# Mutations in a minibinder against a Gelidibacter ABC transporter permease

The target is an ABC transporter permease from Gelidibacter.

Target sequence: MKALEIPITDLDSIKKLIPHREPMIMVDSLLEFNDGEALVGFTILKDNIFLNNDEFSETGLIEHMAQAAALYIGFKNHTKEQSAKEGFIASIKKLNIQMLPKVDQVITTEVSIIHEIMHMSTVKLSTFSNGIEIANAQMNTVLKEDE

Starting binder sequence: MRGTYDVVRIYVPKEEFEELFGDNPEALREFAEEVAKEITGENPEVSAAAYIFNEDTYVITILIKLN

Predicted structure:
């Protein structure tokens, strides 16, 4: 089995790590990964379903942030040869939006694990465009392991 | 656009979503207001959208404005 190496910038490799698919995939790269941290990239293309008048909507940004957290978890599980798990995003707290990105912009999101206990994680997310933070949030995730 | 929000994501089977909200878009807004009231104990400003997540499931995303 061939190991995935950071940075991962090809979409086919990203799709091995998360279940999301076109037109509902809102991440395209895993740029950095360290224990408890990741940097996730996304280019907002013209055909994106969340564009409204060339602006990436709040709902799109939320989906991107959720998928960035999922990508961190997916890569962590892949390096441990564990199967992917479903149904892990429960809530997002204190989502602060300073601005919404526009078509053709590249955004990056820092994913930081703040706390892990049992099957739950608290994740801090900070999204940047051109080096400027445009949004941040805390997300609580739950891994569903029961049947 | 600018603001601070709590966000709730609710996954609903497609058949159930269409039964509850399919031809009544105001029903989605009313549902979101009820969810936000139950969570906060108040009547906050809300925004909601629903999207097909996959062949069998909708996702309802509710933004609950905090300030």
């Amino acid at each position: 089995m061939k190991a995935l190496e950071i940075p991962i910038t090809d979409l086919d490799s990203i799709k091995k790590l998360i279940p999301h698919r076109e037109p509902m995939i809102m991440v395209d790269s895993l740029l950095e990964f360290n224990d408890g941290e990741a940097l996730v990239g996304f280019t907002i293309l013209k055909d994106n379903i969340f564009l409204n008048n060339d602006e990436f909507s709040e709902t799109g940004l939320i989906e991107h942030m959720a998928q960035a957290a999922a990508l961190y978890i997916g890569f962590k599980n892949h390096t441990k040869e564990q199967s992917a798990k479903e149904g892990f995003i429960a809530s997002i707290k204190k989502l602060n939006i300073q601005m919404l990105p526009k078509v053709d912009q590249v955004i990056t999101t820092e994913v930081s694990i703040i706390h892990e206990i049992m099957h739950m994680s608290t994740v801090k997310l900070s999204t940047f465009s051109n080096g400027i933070e445009i949004a941040n949030a805390q997300m609580n995730t739950v891994l569903k392991e029961d049947e | 656009m600018r603001g601070t929000y709590d966000v709730v994501r609710i996954y609903v089977p497609k058949e159930e979503f269409e039964e509850l909200f399919g031809d009544n878009p105001e029903a989605l807004r009313e549902f979101a207001e009820e969810v936000a009231k139950e969570i906060t104990g108040e009547n906050p400003e809300v925004s909601a959208a629903a999207y097909i997540f996959n062949e069998d499931t909708y996702v309802i995303t509710i933004l609950i404005k905090l300030n």

All structures and binding effects described here are computed predictions, and none has been measured.

## Y11E/A49S

This variant changes binder Y11, in the first strand, to glutamate and A49, in the second, to serine. The starting design has no reliable placement on the target, so neither old residue has assignable contacts.

The variant ranks better and becomes the baseline. E11 lies against target G87 and F88 and hydrogen-bonds to the F88 backbone, while binder S49 only grazes target T59. These contacts suggest that the glutamate matters more, although the pair cannot establish that.

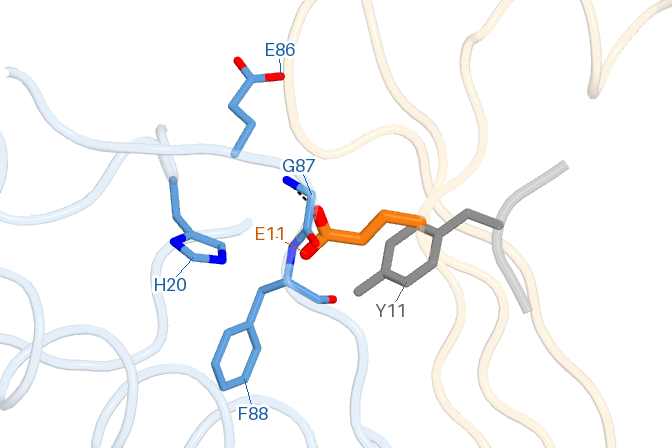
Y11E near target H20, E86, G87 and F88, with the old side chain gray, the new one orange and target residues blue. Each close-up shows one of several predicted models, with close polar atoms joined by dashes; a bond that most other predictions lack is treated as absent in the text.

## Y5H/V7R

Both mutations fall in the binder's first strand. Y5 makes backbone hydrogen bonds with target K94 and L95 and rests against L95 and I97. Binder V7 pairs with the backbone of target I92 and touches I62, I92 and L95.

The predicted effect is strongly negative, and the baseline stands. The binder can no longer be placed reliably. A long, charged arginine probably fits poorly among aliphatic side chains, though losing the tyrosine may also contribute.

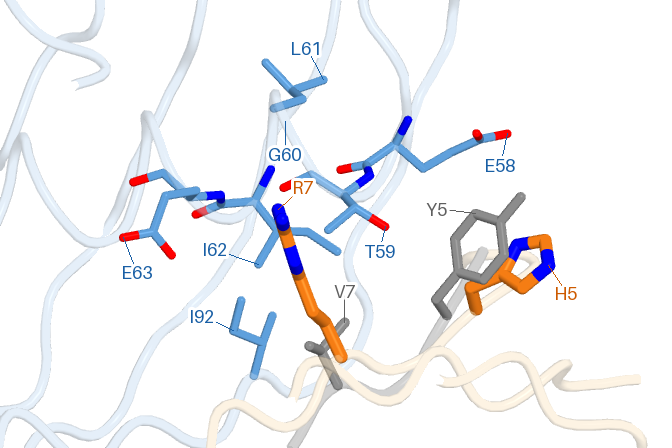
Y5H/V7R laid onto the baseline's pose, with target E58, T59, G60, L61, I62, E63 and I92.

## L63I

Binder L63, in the third strand, contacts target E58 and I62. Isoleucine keeps its size but moves the branch point closer to the backbone.

The mutation is expected to enhance affinity and is carried forward. The isoleucine keeps the contact with target I62 but not E58, and binder V7 loses touch with target L95. The contacts do not explain the gain; isoleucine's preference for strands is one possible cause.

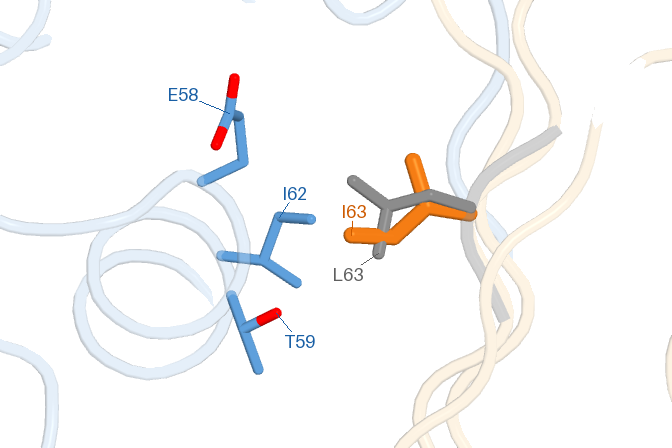
L63I beside target E58, T59 and I62.

## G3K

Binder G3, in the first strand, shares a backbone hydrogen bond with target I97. Lysine adds a long, charged side chain.

The predicted effect is neutral, and the baseline keeps glycine. K3 makes the same bond, while binder Y5 and V7 pick up contacts with target E58 and L95, respectively. This position appears to work mainly through its backbone.

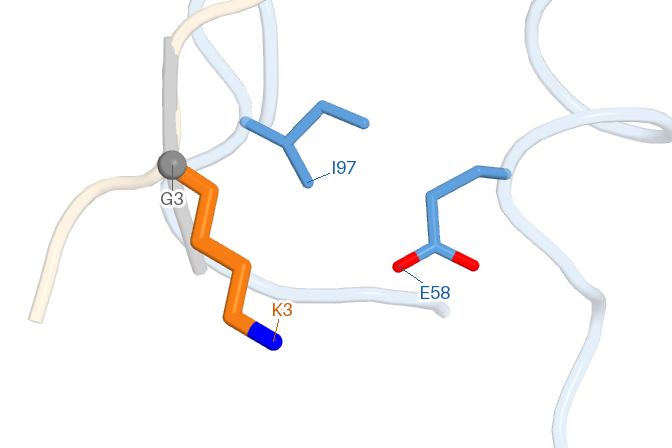
G3K with target E58 and I97.

## R2N

Asparagine replaces R2 at the start of the binder's first strand. The arginine forms salt bridges with target E55 and E58, pairs with the I97 backbone and lies along I97, M99 and L100.

This variant is expected to be a much weaker binder and is dropped. N2 touches only target Q98, and binder T4 and Y51 lose their respective contacts with target K94 and I49. A short, neutral amide probably cannot replace either arginine's charge or its long packing surface.

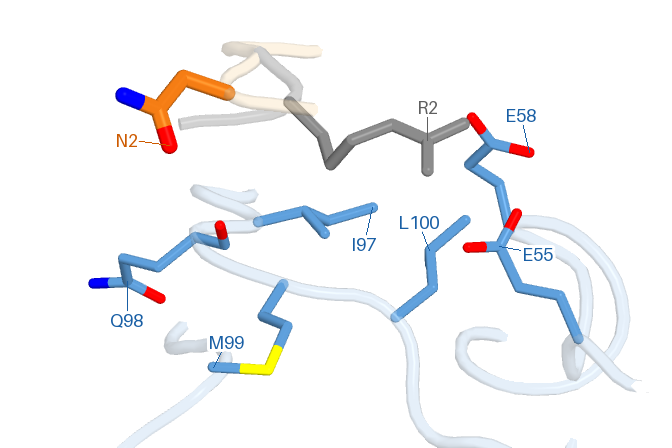
R2N among target E55, E58, I97, Q98, M99 and L100.

## E11Y

Binder E11, which rests against target F88 in the current baseline, reverts to tyrosine. The binder retains S49 and I63.

The reversion ranks far worse, so glutamate stays. No dependable binding mode remains. This single mutation shows that E11 matters to the prediction in its own right, perhaps because a bulky ring fits poorly beside the target backbone around G87 and F88.

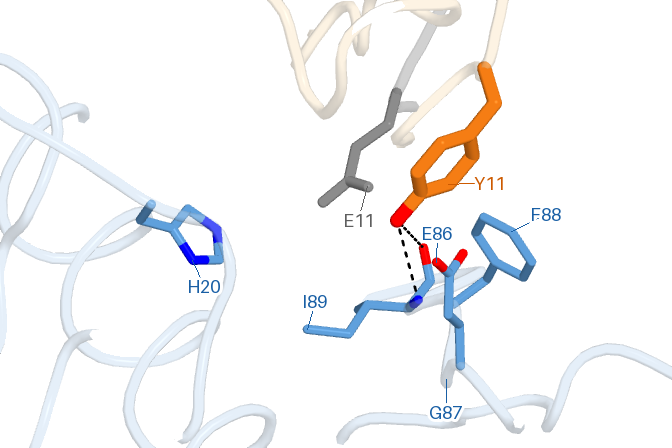
E11Y near target H20, E86, G87, F88 and I89.

## F53W

Binder F53, in the second strand, sits against target P19, H20 and M24 and makes a backbone hydrogen bond with R21. Tryptophan enlarges the ring system.

The mutation is expected to hurt and is not kept. W53 touches target P19, H20 and M24 but lacks the backbone bond. Binder D6 also loses its salt bridge to target K93, binder R9 its hydrogen bond to target H20, and binder Y51 its contact with target I49, although binder V7 regains target L95. The larger ring may nudge the binder out of position.

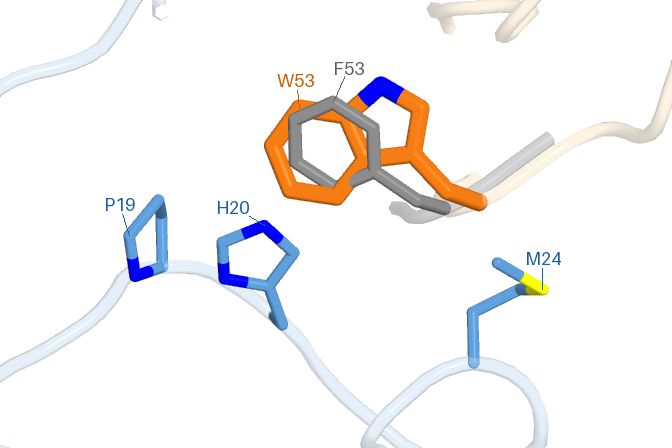
F53W against target P19, H20 and M24.

## T40E

T40, in the binder's second helix, has no consistent contact with the target. Glutamate adds length and a negative charge.

The predicted effect is strongly positive, making this the new baseline. E40 forms a salt bridge with target K93. Elsewhere, binder Y5 gains a hydrogen bond to target E58, binder E11 pairs with the backbone of target F88, and binder N54 meets target R21. The new charge pair plausibly anchors the helix and steadies the wider interface.

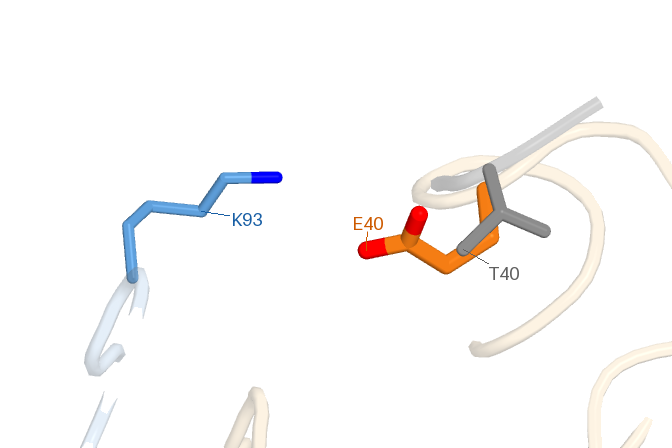
T40E with target K93.

## Y5H/V7L

Histidine replaces binder Y5, which now hydrogen-bonds to target E58, contacts E58, L95 and I97, and pairs with the K94 and L95 backbone. Leucine replaces binder V7, which touches target I62 and I92 and pairs with the latter's backbone.

Together they are expected to reduce affinity sharply, and neither is retained. The binder's placement becomes uncertain even though position 7 stays hydrophobic. Histidine may cover the target less well, leucine may be too large, or both.

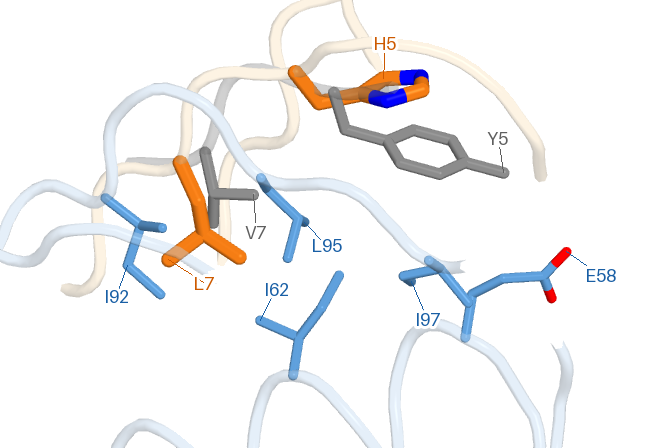
Y5H/V7L with target E58, I62, I92, L95 and I97.

## V7M

Here only binder V7 changes, putting a longer, unbranched methionine at the site that contacts target I62 and I92.

The variant ranks far worse, and valine stays. No reliable complex is predicted. Hydrophobicity alone seems insufficient at this position, which probably needs valine's compact, strand-favoring shape.

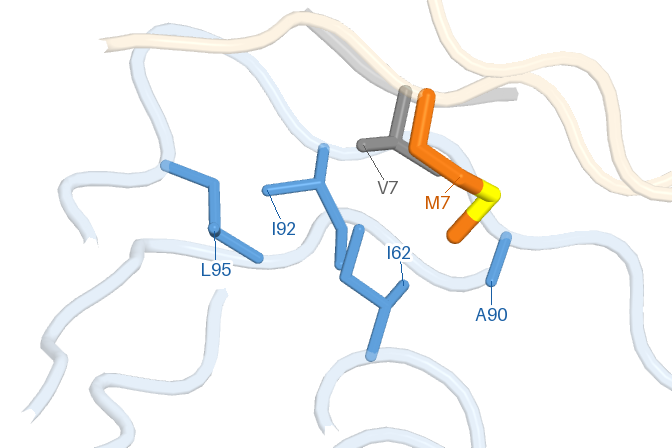
V7M among target I62, A90, I92 and L95.

## D56K

D56 sits in the loop between the binder's second and third strands, without a lasting target contact. Lysine reverses its charge and extends its reach.

The mutation is expected to help and joins the baseline. K56 forms a salt bridge with target E86, and binder I10 gains a contact with target I89. The likely benefit is an attractive charge pair where aspartate offered none.

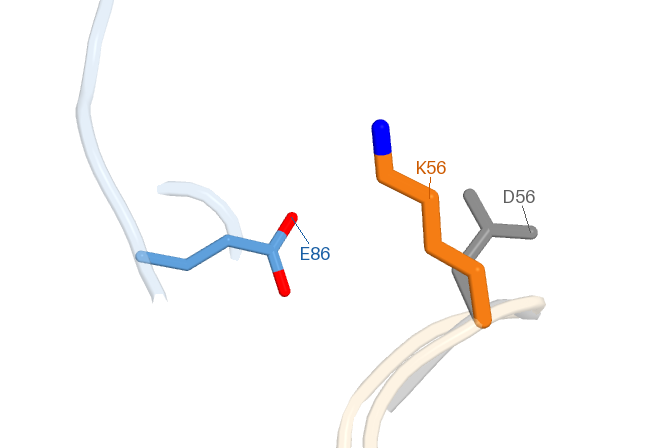
D56K with target E86.

## K56H/V59L

This variant swaps binder K56, the salt-bridge partner of target E86, for histidine. It also puts leucine at binder V59, a third-strand residue that only brushes target M24 and E63.

A much weaker binder is predicted, so the baseline is unchanged. H56 makes no consistent contact, and L59 remains as marginal as the valine. Binder E11 loses its packing against target G87 and its side-chain hydrogen bonds to the G87 and F88 backbone. Losing the salt bridge is a plausible cause, as histidine is shorter and mostly uncharged, but the leucine may share responsibility.

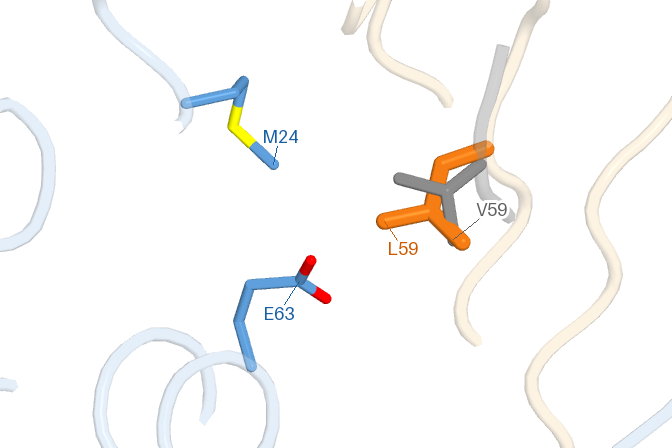
V59L near target M24 and E63.

## Y51D

Binder Y51, in the second strand, covers a hydrophobic patch formed by target M24, I49 and F50. Aspartate replaces its ring with a short, charged group.

The predicted effect is large and negative, and tyrosine is retained. D51 reaches only target M24. Binder K56 and T57 lose their bonds to target E86 and binder I10 leaves target I89, though binder E11 gains a hydrogen bond to target H20. The patch probably needs a broad nonpolar surface.

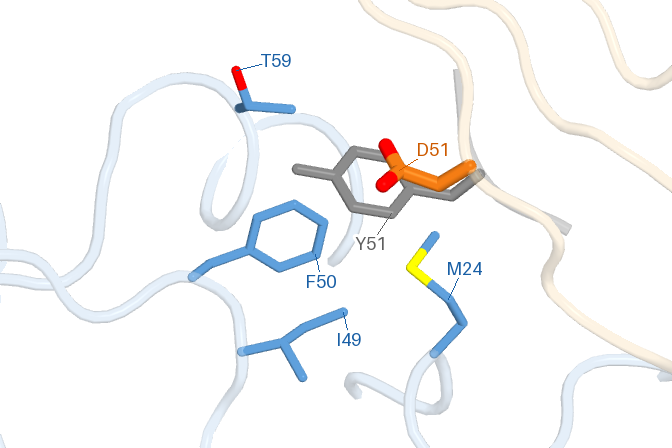
Y51D with target M24, I49, F50 and T59.

## R9Q

Glutamine replaces R9 in the binder's first strand. The arginine forms a salt bridge with target E63, hydrogen-bonds to H20, touches A66 and pairs with the A90 backbone.

The mutation is expected to reduce affinity greatly and is set aside. The binder no longer settles into a trustworthy position. Glutamine can still make hydrogen bonds, so the missing charge and reach are the likely problem.

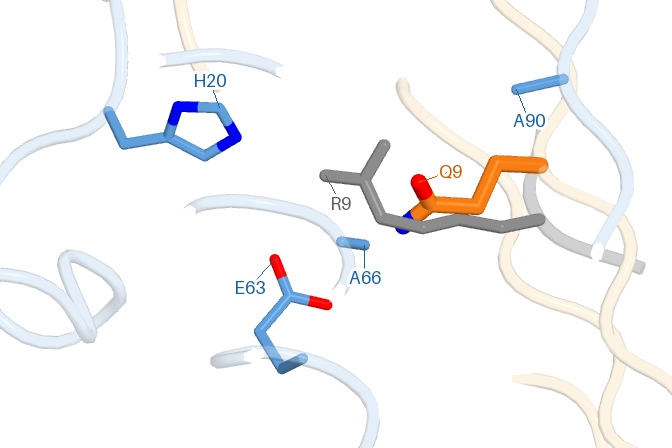
R9Q among target H20, E63, A66 and A90.

## E11Q/F53Y

Binder E11, which contacts target G87 and F88 and hydrogen-bonds to their backbone, becomes a neutral amide. Binder F53, lying against target P19, H20 and M24, gains a hydroxyl.

The pair ranks far worse and is not adopted. Q11 retains only a hydrogen bond to the backbone of target G87. Binder Y53 keeps the phenylalanine's contacts and adds a hydrogen bond to target E86, but binder K56 and T57 lose their bonds to that residue, and binder I10 loses target I89. The amide may match the backbone less well, or the hydroxyl may compete for target E86; this variant cannot separate the two.

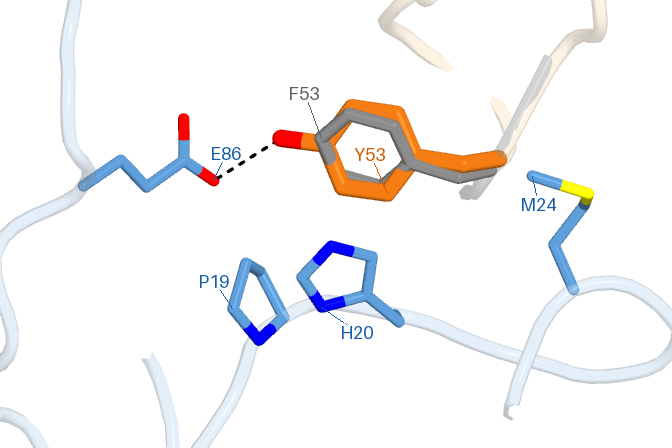
F53Y with target P19, H20, M24 and E86.

## M1V

M1, at the binder's N-terminus, makes only glancing contact with target I97 and Q98. Valine is shorter and branched.

The predicted effect is negative, so methionine stays. V1 skims the same residues, and the contacts offer no explanation for the difference.

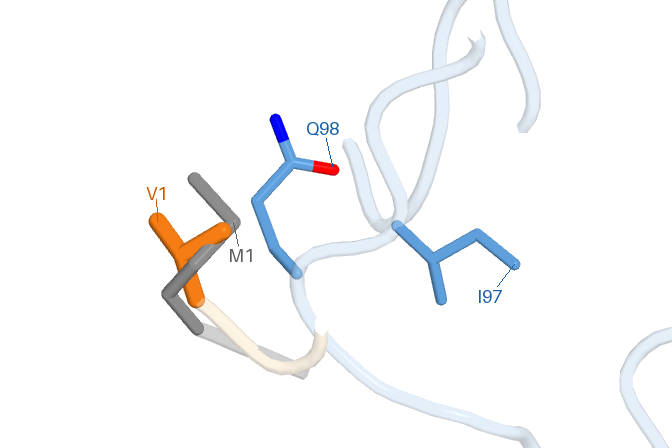
M1V near target I97 and Q98.

## N54Y

Binder N54, in the second strand, hydrogen-bonds to target E86 and the P19 backbone while resting against R21. Tyrosine puts a large ring in place of its small amide.

The mutation is expected to hurt substantially and is discarded. Y54 merely leans on target P19. Binder V59 and T61 gain contacts with target M24 and I62, but binder R9 loses its hydrogen bond to target H20, and binder I10 and Y51 lose target I89 and I49. Asparagine seems to link two target loops in a way the ring cannot.

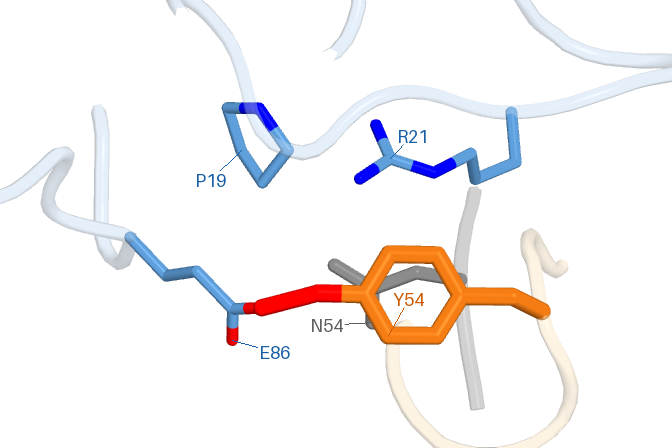
N54Y with target P19, R21 and E86.

## V7M in the K56 background

Methionine again replaces binder V7, now in a baseline carrying K56. Here the valine touches target I62, I92 and L95 and pairs with the I92 backbone.

The variant is expected to be a far weaker binder, and the baseline holds. Its placement is again unresolved, suggesting that the added loop salt bridge cannot offset a poor fit in the middle of the strand.

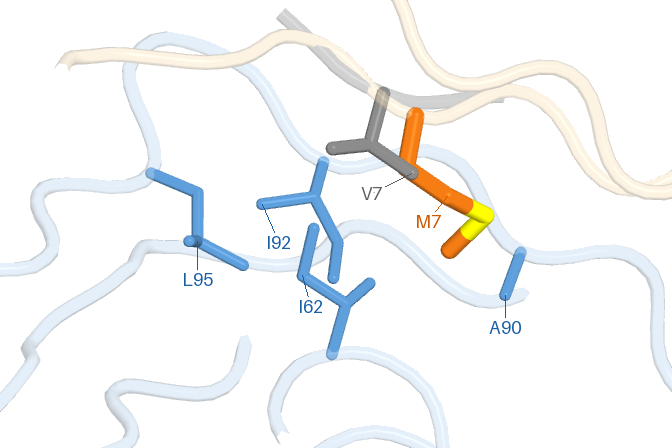
V7M beside target I62, A90, I92 and L95.

## Y11E/T40E/A49S/D56K/L63I

The best design overall combines these mutations. It ranks far better than the starting design, and its interface is predicted with confidence.

Final binder sequence: MRGTYDVVRIEVPKEEFEELFGDNPEALREFAEEVAKEIEGENPEVSASAYIFNEKTYVITIIIKLN

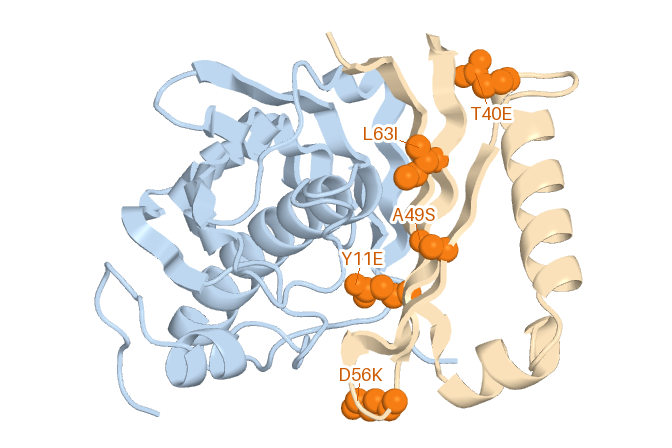
The whole final complex, with the target pale blue, the binder pale orange and side chains that differ from the start as orange spheres.

## What this target wants from a binder

The predictions favor a binder strand that pairs with the target backbone from F88 to Q98. Along it, binder R2 supplies a long, positive side chain for target E55 and E58, and binder R9 does the same for target E63. Compact binder V7 suits target I62, I92 and L95, while binder E11 engages the backbone of target G87 and F88. Binder Y5 combines packing with a hydrogen bond, though it is never changed alone.

On the binder's second strand, the favored residues are aromatic Y51 over target M24, I49 and F50, phenylalanine at binder position 53 against target P19, H20 and M24, and small, polar binder N54 between target P19 and E86. Isoleucine is preferred to leucine at binder position 63. Predicted gains also come from giving previously unengaged positions a complementary charge: binder E40 for target K93, and binder K56 for target E86. Binder position 3 tolerates lysine, methionine is preferred to valine at position 1, and the contribution of S49 remains unknown.

The predictions argue against longer or bulkier side chains at binder positions 7 and 54, tryptophan at 53, tyrosine at 11, a short acid at 51, and neutral amides in place of the arginines at 2 and 9.